Minibinder design against a Clostridium DUF1934 protein

The target is a DUF1934 domain-containing protein from Clostridium, and the sequence used may be one domain of it. The binding site combines a largely hydrophobic stretch of beta strands with a short helical segment and neighbouring loops.

Target sequence: MKKKAIITVKSNASMDDNKLIEVISPGEFYIEDDEFRVEYDETEISGMEGTKTIIFIRNNSFTLERKGSTTTKMDFKKRMKSTSLYKTPYGILKLNVDTKSLDINMSENGGTIDVKYSMGMEGQIAMNTNLVVDIKVNDK

Starting minibinder, 63 residues: PVRQIIRGNTVRIVGPNGLEVEFESIQEMMRMWIEYQPLKFFKILEKLGVKPFDDIEIEYEPN

Computed backbone of the complex, before any changes:
Amino acid sequence: MKKKAIITVKSNASMDDNKLIEVISPGEFYIEDDEFRVEYDETEISGMEGTKTIIFIRNNSFTLERKGSTTTKMDFKKRMKSTSLYKTPYGILKLNVDTKSLDINMSENGGTIDVKYSMGMEGQIAMNTNLVVDIKVNDK
Amino acid sequence: PVRQIIRGNTVRIVGPNGLEVEFESIQEMMRMWIEYQPLKFFKILEKLGVKPFDDIEIEYEPN
């Protein structure tokens, strides 16, 4: 089942100016048995124009996938550490992702994902990020 | 080659064409590159004369 949605993505940096970055995008919300999926196109505002973002949502985990000018697939699950490849025109980075906390509240009518994670390359200082994804379904 | 010059917490990227840009921290640079505004970061690299898969040399300067 597919529904139109408004996706609001908020993130901040814990080590820089703690600047809140908010991007609001139109997209599509899919309901498939026990899982949800949201898809939206990135824009100039997010700095990823030409990239499609797909989020696969389960009860206790989600996968964020980007395809386009940058390509990556990142898995998030409480107490999980994982490795992702980040493909760019200038090179490929191997990123270590450590999910510190994860709170998912999702239904047929949308909901929220709230995740805190650290991310970085081997031998580099890791970045800490709080990411909140809000999905508001609009049937009108 | 592309030079990444680290001085305390700051990092400068010096392109093959001699132009440079400075970030207040390695984390700020990585955040732009990976999480927020990657196309802007790529435009900066282009202005510095960086080519795909150019070699990167890391240098440290005293504070």

In the starting design, the binder's first helix lies against the strands, near target residues Y86, L93, M119 and M127. The loop after it meets the target's I21, I45 and S46. The second helix reaches the target's G47 to E49 and T70 and, with a later binder loop, gathers around the target's Y90.

Every effect on binding described here, like every structure, is predicted by computation and has not been measured. Each variant is built on the running best and compared with it, and replacements always refer to the binder.

1. Y36P, Q37G and F53P together give a large predicted loss. In the starting design, Y36 rests on the target's I21, Q37 hydrogen-bonds to the target's backbone at I45 and S46, and F53 pairs its backbone with that of the target's Y90. The variant cannot be placed reliably. Proline lacks an amide hydrogen and glycine adds flexibility, so the loops may be disrupted, but no single replacement can be blamed.

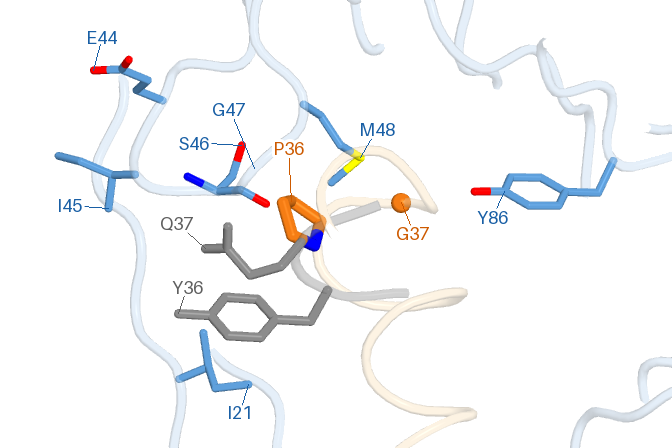
Y36P and Q37G are laid onto the earlier design's pose, with old side chains gray, new ones orange and target residues, including I21, I45 and S46, blue. The close-ups each come from a single predicted structure, whose polar contacts are dashed; the text goes by what most predictions agree on, which may be fewer bonds.

2. F42H is predicted to be harmful. F42, in the second helix, sits against the target's T70, T88, P89 and Y90, and its backbone hydrogen-bonds to that tyrosine. With histidine, the binder's position becomes uncertain. A smaller, more polar ring probably suits this patch less well.

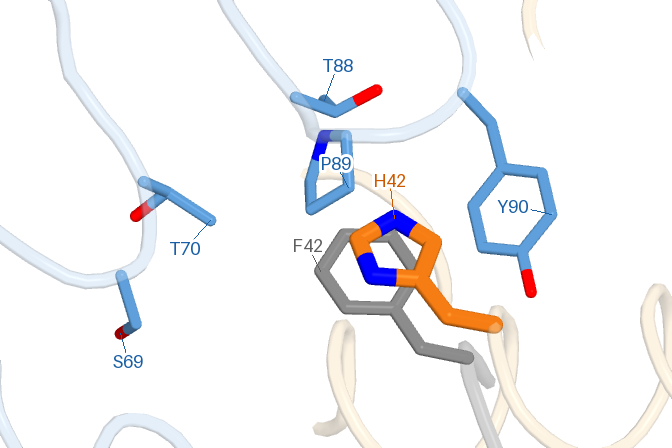
F42H is shown with the target's T70, T88, P89 and Y90.

3. With W33F, L39I and F42N, computed binding goes down sharply. Beforehand, W33 touches the target's L93, L39 lies along the target's G47 to E49, and F42 fills the patch just described. No dependable complex emerges. Losing the phenyl ring at 42 is a plausible contributor, given variant 2, though the replacements are not separated.

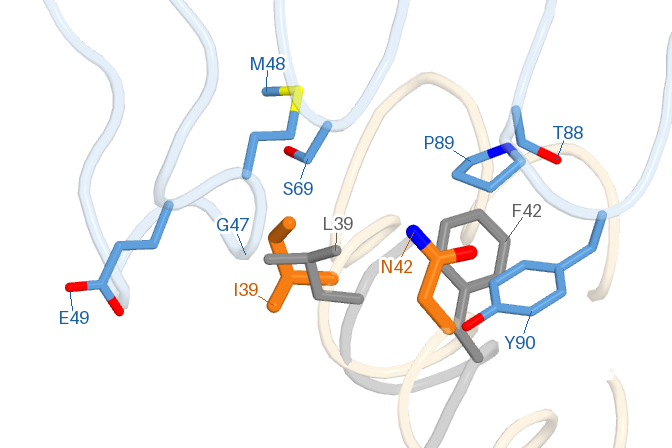
F42N and L39I appear beside target residues G47 to E49 and T88 to Y90.

4. M29Q is predicted to be harmless, with no clear gain. Neither side chain keeps a lasting contact with the target from this first-helix position, which may explain the tolerance. The binder's Q37 loses its hydrogen bond to the target's I45 backbone at no evident cost. The starting design remains the running best.

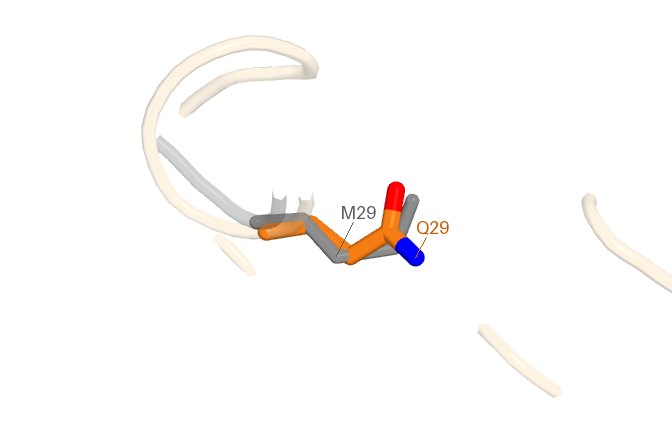
M29Q is shown with no target residue near enough to draw.

5. E35L makes a far poorer predicted binder. E35, in the first helix, hydrogen-bonds to the target's Y117 and T129 while lying against its M119 and M127. The variant has no trustworthy placement. Leucine could suit the methionines but cannot bond to the hydroxyl groups, suggesting that this spot needs a polar partner despite its greasy surroundings.

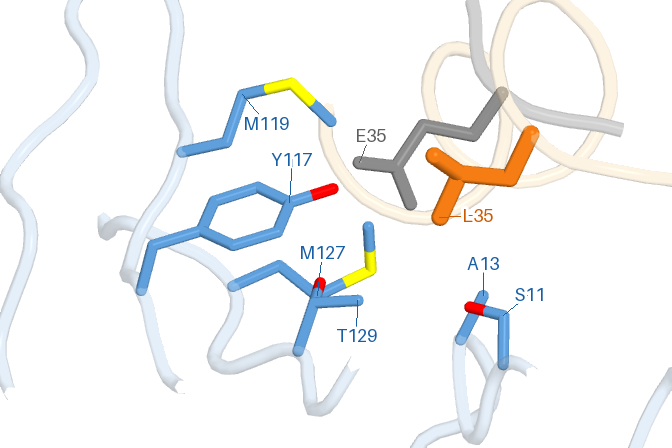
E35L is drawn among the target's Y117, M119, M127 and T129.

6. Under E28D, P38V and V50I, the modelled interaction gets much weaker. E28 has no persistent target contact, P38 nestles against the target's G47, M48 and T70, and V50 touches the target's Y90. The new contacts cannot be established. Proline may both fit this spot and help start the second helix, but its role is not isolated.

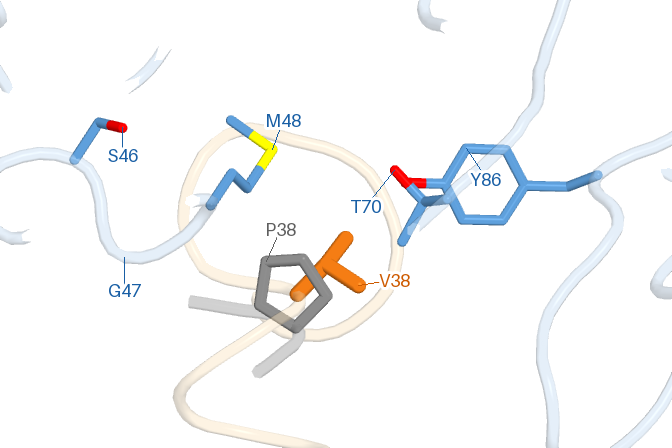
P38V appears with the target's G47, M48 and T70.

7. W33L is predicted to be helpful and gives the new running best. Leucine keeps this first-helix position's backbone hydrogen bond to the target's Y86 and its contact with the target's L93, and now also packs against Y86. The binder's M30 gains the target's M121, while its E35 loses the target's M119. The smaller hydrophobic side chain may let the helix settle more snugly.

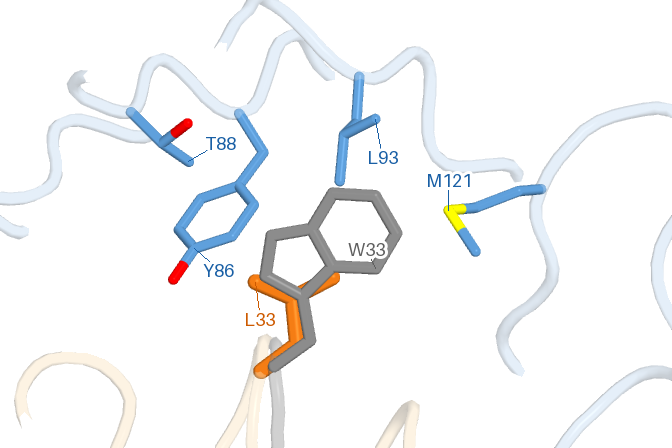
W33L is shown with target residues Y86, T88, L93 and M121.

8. Q4N leaves computed binding about level and is not kept. Q4, in the first strand, only grazes the target's Q124, and the shorter asparagine makes no regular contact. That marginal touch appears to contribute little.

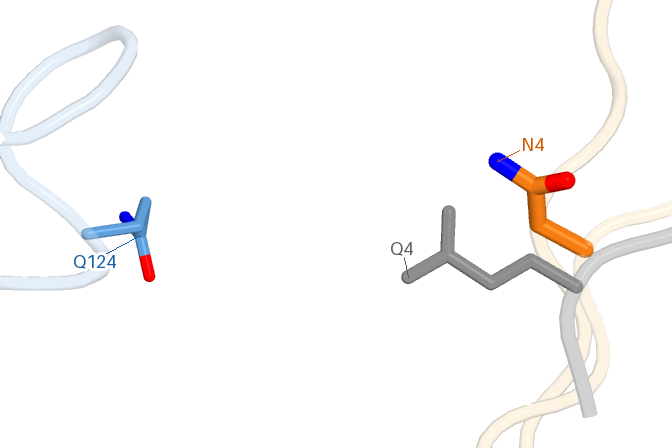
Q4N is drawn near the target's Q124.

9. Combining Q27F, Y36Q and P52L brings a large predicted loss. In the running best, Q27 and P52 merely brush the target, whereas Y36 lies against the target's I21 and S46 and hydrogen-bonds to its I45 backbone. Removing the tyrosine is therefore a reasonable suspect, but the variant's placement is unresolved and the other replacements may share responsibility.

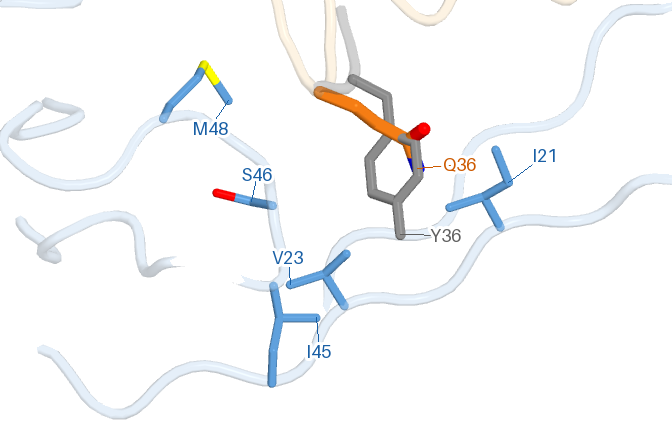
Y36Q appears beside the target's I21, V23, I45 and S46.

10. I34F, Y36E and Q37D are together predicted to be very harmful. I34 had fitted against the target's Y86, L95 and M119, while Y36 and Q37 engaged the target's I45 and S46. No reliable arrangement is found for the variant. A bulkier ring could crowd the hydrophobic patch, and adjacent carboxylates could be costly to bury, but neither idea is tested alone.

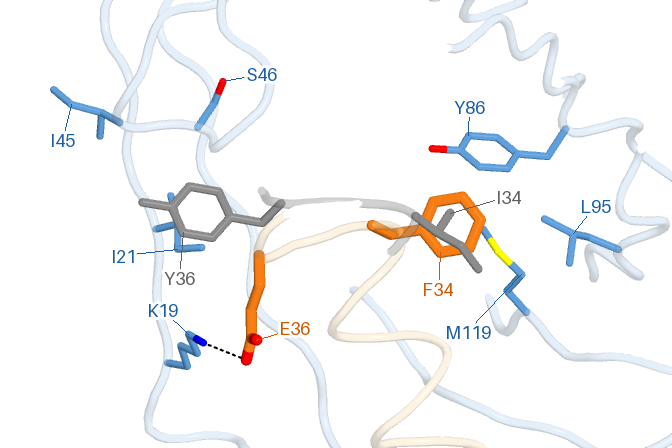
I34F and Y36E are shown with target residues I21, I45, Y86, L95 and M119.

11. With E35R, computed binding goes down. Glutamate's hydrogen bonds to the target's Y117 and T129 give way to arginine's bonds with the target's S11 and N12 backbone. The binder's R31 also loses the target's K19 backbone and I21, and its Y36 loses the bond to the target's I45. The longer, positive side chain seems to find new partners at its neighbours' expense.

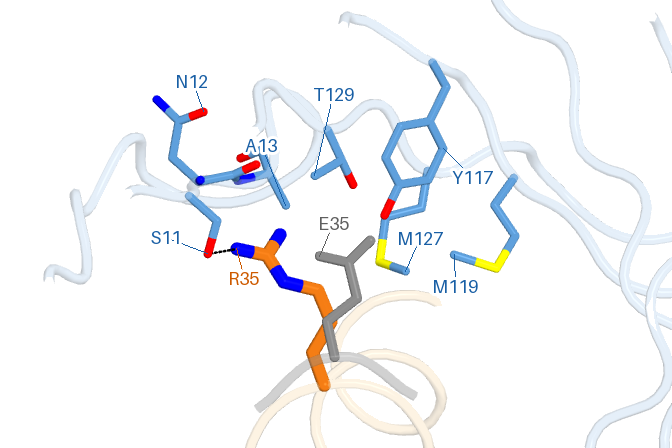
E35R is drawn with the target's S11, N12, Y117 and T129.

12. P52N yields a predicted gain and is carried forward. Proline at this loop position skims the target's P89 and Y90, and asparagine only skims Y90. Elsewhere, the binder's F53 gains packing against the target's T88 and Y90, and its I26 reaches the target's I125, although its V50 leaves Y90. The benefit is probably indirect, with a less constrained loop seating F53 better.

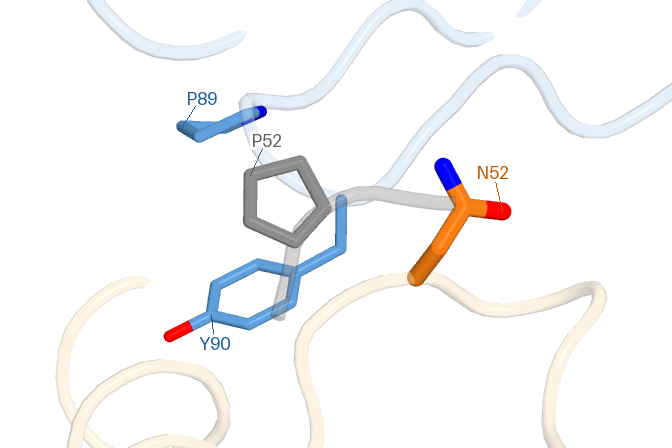
P52N appears next to the target's P89 and Y90.

13. M30R is a poorer predicted binder. From the first helix, methionine lies against the target's G120, M121 and M127. Arginine retains M127 and hydrogen-bonds to the target's I125 backbone. The binder's R31 gains a salt bridge with the target's D17 but loses its hold on the target's A13 and K19. The new polar contacts apparently do not repay the lost packing.

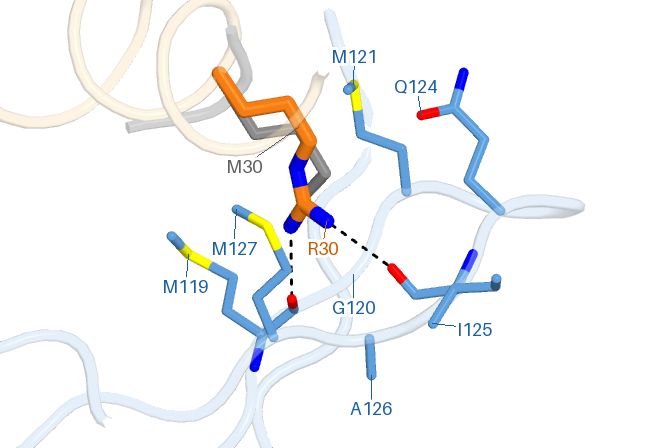
M30R is shown among target residues G120, M121, I125 and M127.

14. With P16K, I26Q and M29Q, the modelled interaction gets stronger, and all three join the running best. Loop position 16 stays out of contact, Q26 rests on the target's I125 as isoleucine did, and Q29 lightly touches the target's Q124. The binder's M30 loses the target's G120, and its E35 loses the bond to the target's T129. These contacts do not explain the gain, and M29Q alone was neutral in an earlier background.

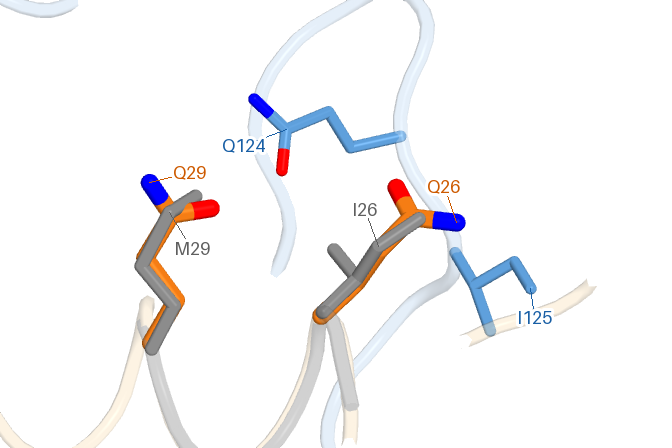
I26Q and M29Q are drawn beside the target's Q124 and I125.

15. R31E, L33V and Y36F send computed binding steeply down. R31's hydrogen bonds to the target's backbone at S11 and K19 are exchanged for a glutamate bond to the target's S14. Valine at 33 keeps the backbone bond but no longer packs against the target's Y86 and L93. Phenylalanine at 36 gains the target's S11 and A13 while losing its S46 and the bond to its I45. Any of these changes could contribute.

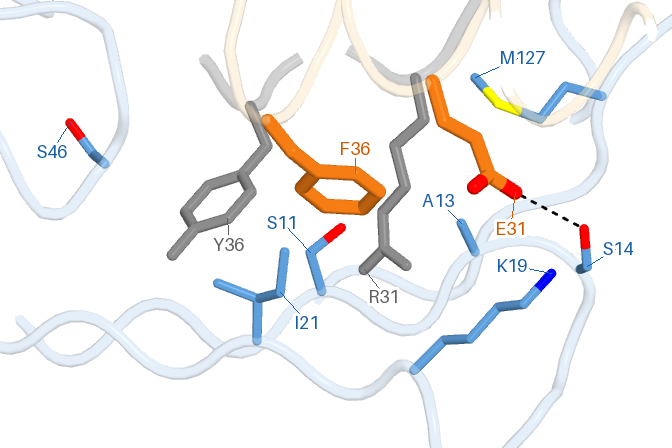
R31E and Y36F appear with target residues S11, A13, S14, K19 and I21.

16. E35R, now on the updated running best, is again predicted to be harmful. Arginine bonds to the target's S11 in place of its Y117 and loses its M119. As before, the binder's R31 leaves the target's I21, and its Y36 loses the bond to the target's I45. Alongside E35L, this suggests that glutamate's particular reach and chemistry matter here.

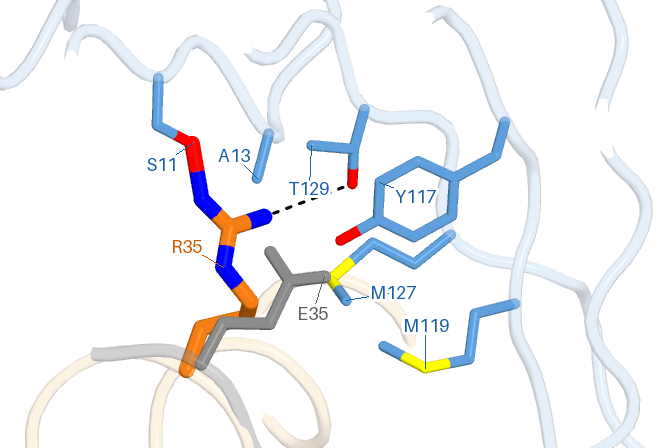
E35R is shown with the target's S11, Y117, M119 and M127.

17. Q27I makes no appreciable difference to predicted binding and is not adopted. Glutamine at this first-helix position touches the target's M127, and isoleucine adds the target's I125. The binder's E35 also regains its bond to the target's T129. Extra contacts evidently need not produce a predicted gain.

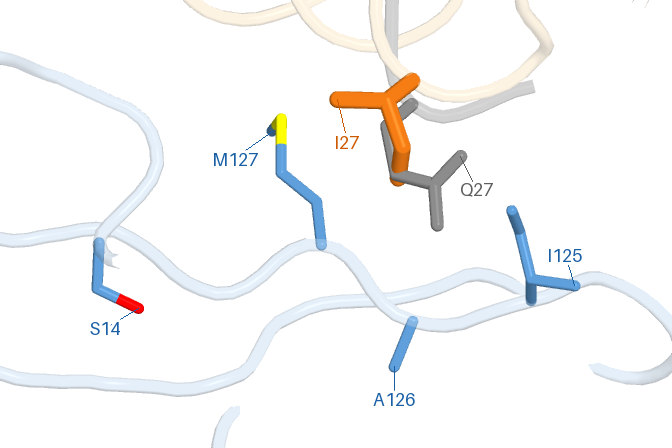
Q27I is drawn near target residues I125, A126 and M127.

18. L39K is predicted to be harmless, and the running best stays as it is. Lysine preserves the backbone pairing and packing with the target's G47, trading contact with the target's M48 for a hydrogen bond to its E49 backbone. The binder's Y36 adds packing against the target's I45. Position 39 may depend more on its backbone than on its side chain.

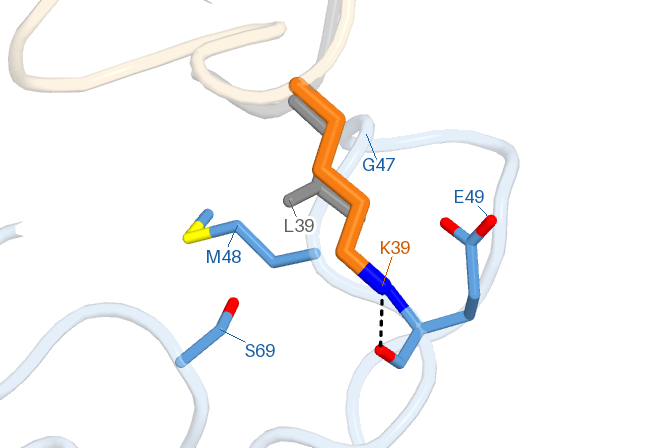
L39K appears beside the target's G47, M48, E49 and S69.

The overall best is variant 14, which carries P16K, I26Q, M29Q, W33L and P52N. It is a far better predicted binder than the start, and its interface is modelled with confidence. In that model, the binder's N52 hydrogen-bonds to the target's Y90 backbone, and its V50 again touches that tyrosine.

Final sequence: PVRQIIRGNTVRIVGKNGLEVEFESQQEQMRMLIEYQPLKFFKILEKLGVKNFDDIEIEYEPN

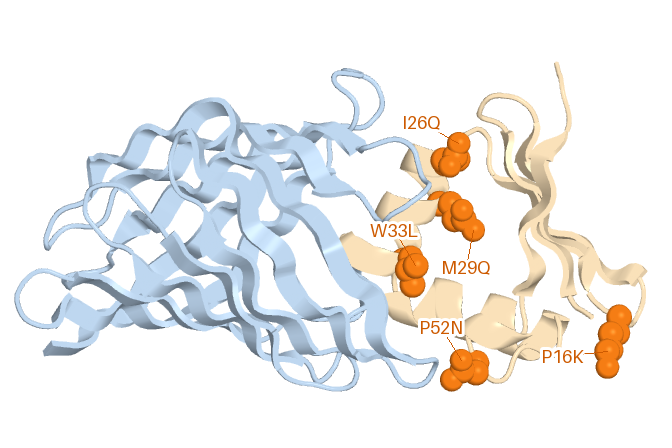
The whole final complex is shown with the target pale blue, the binder pale orange and side chains that differ from the start as orange spheres.

The predictions favor a first helix that offers medium-sized hydrophobic side chains: M30 against the target's M121, L33 against its Y86 and L93, and I34 against its Y86, L95 and M119. Beside these, they favor glutamate at binder position 35, bonded to the target's Y117. Around the target's Y90, they favor phenylalanine at binder position 42 and asparagine over proline at 52, with the binder's F53 packed alongside. The binder's R31, Y36, Q37 and P38 supply packing or bonds to the target's backbone and are sensible to retain, although they, like I34 and F53, are replaced only in combinations.

Binder positions 4, 27, 29 and 39 tolerate the single replacements tried. The predictions disfavor arginine at 30, leucine or arginine at 35 and histidine at 42, and every combination that alters the binder's stretch from 36 to 38 brings a large predicted loss.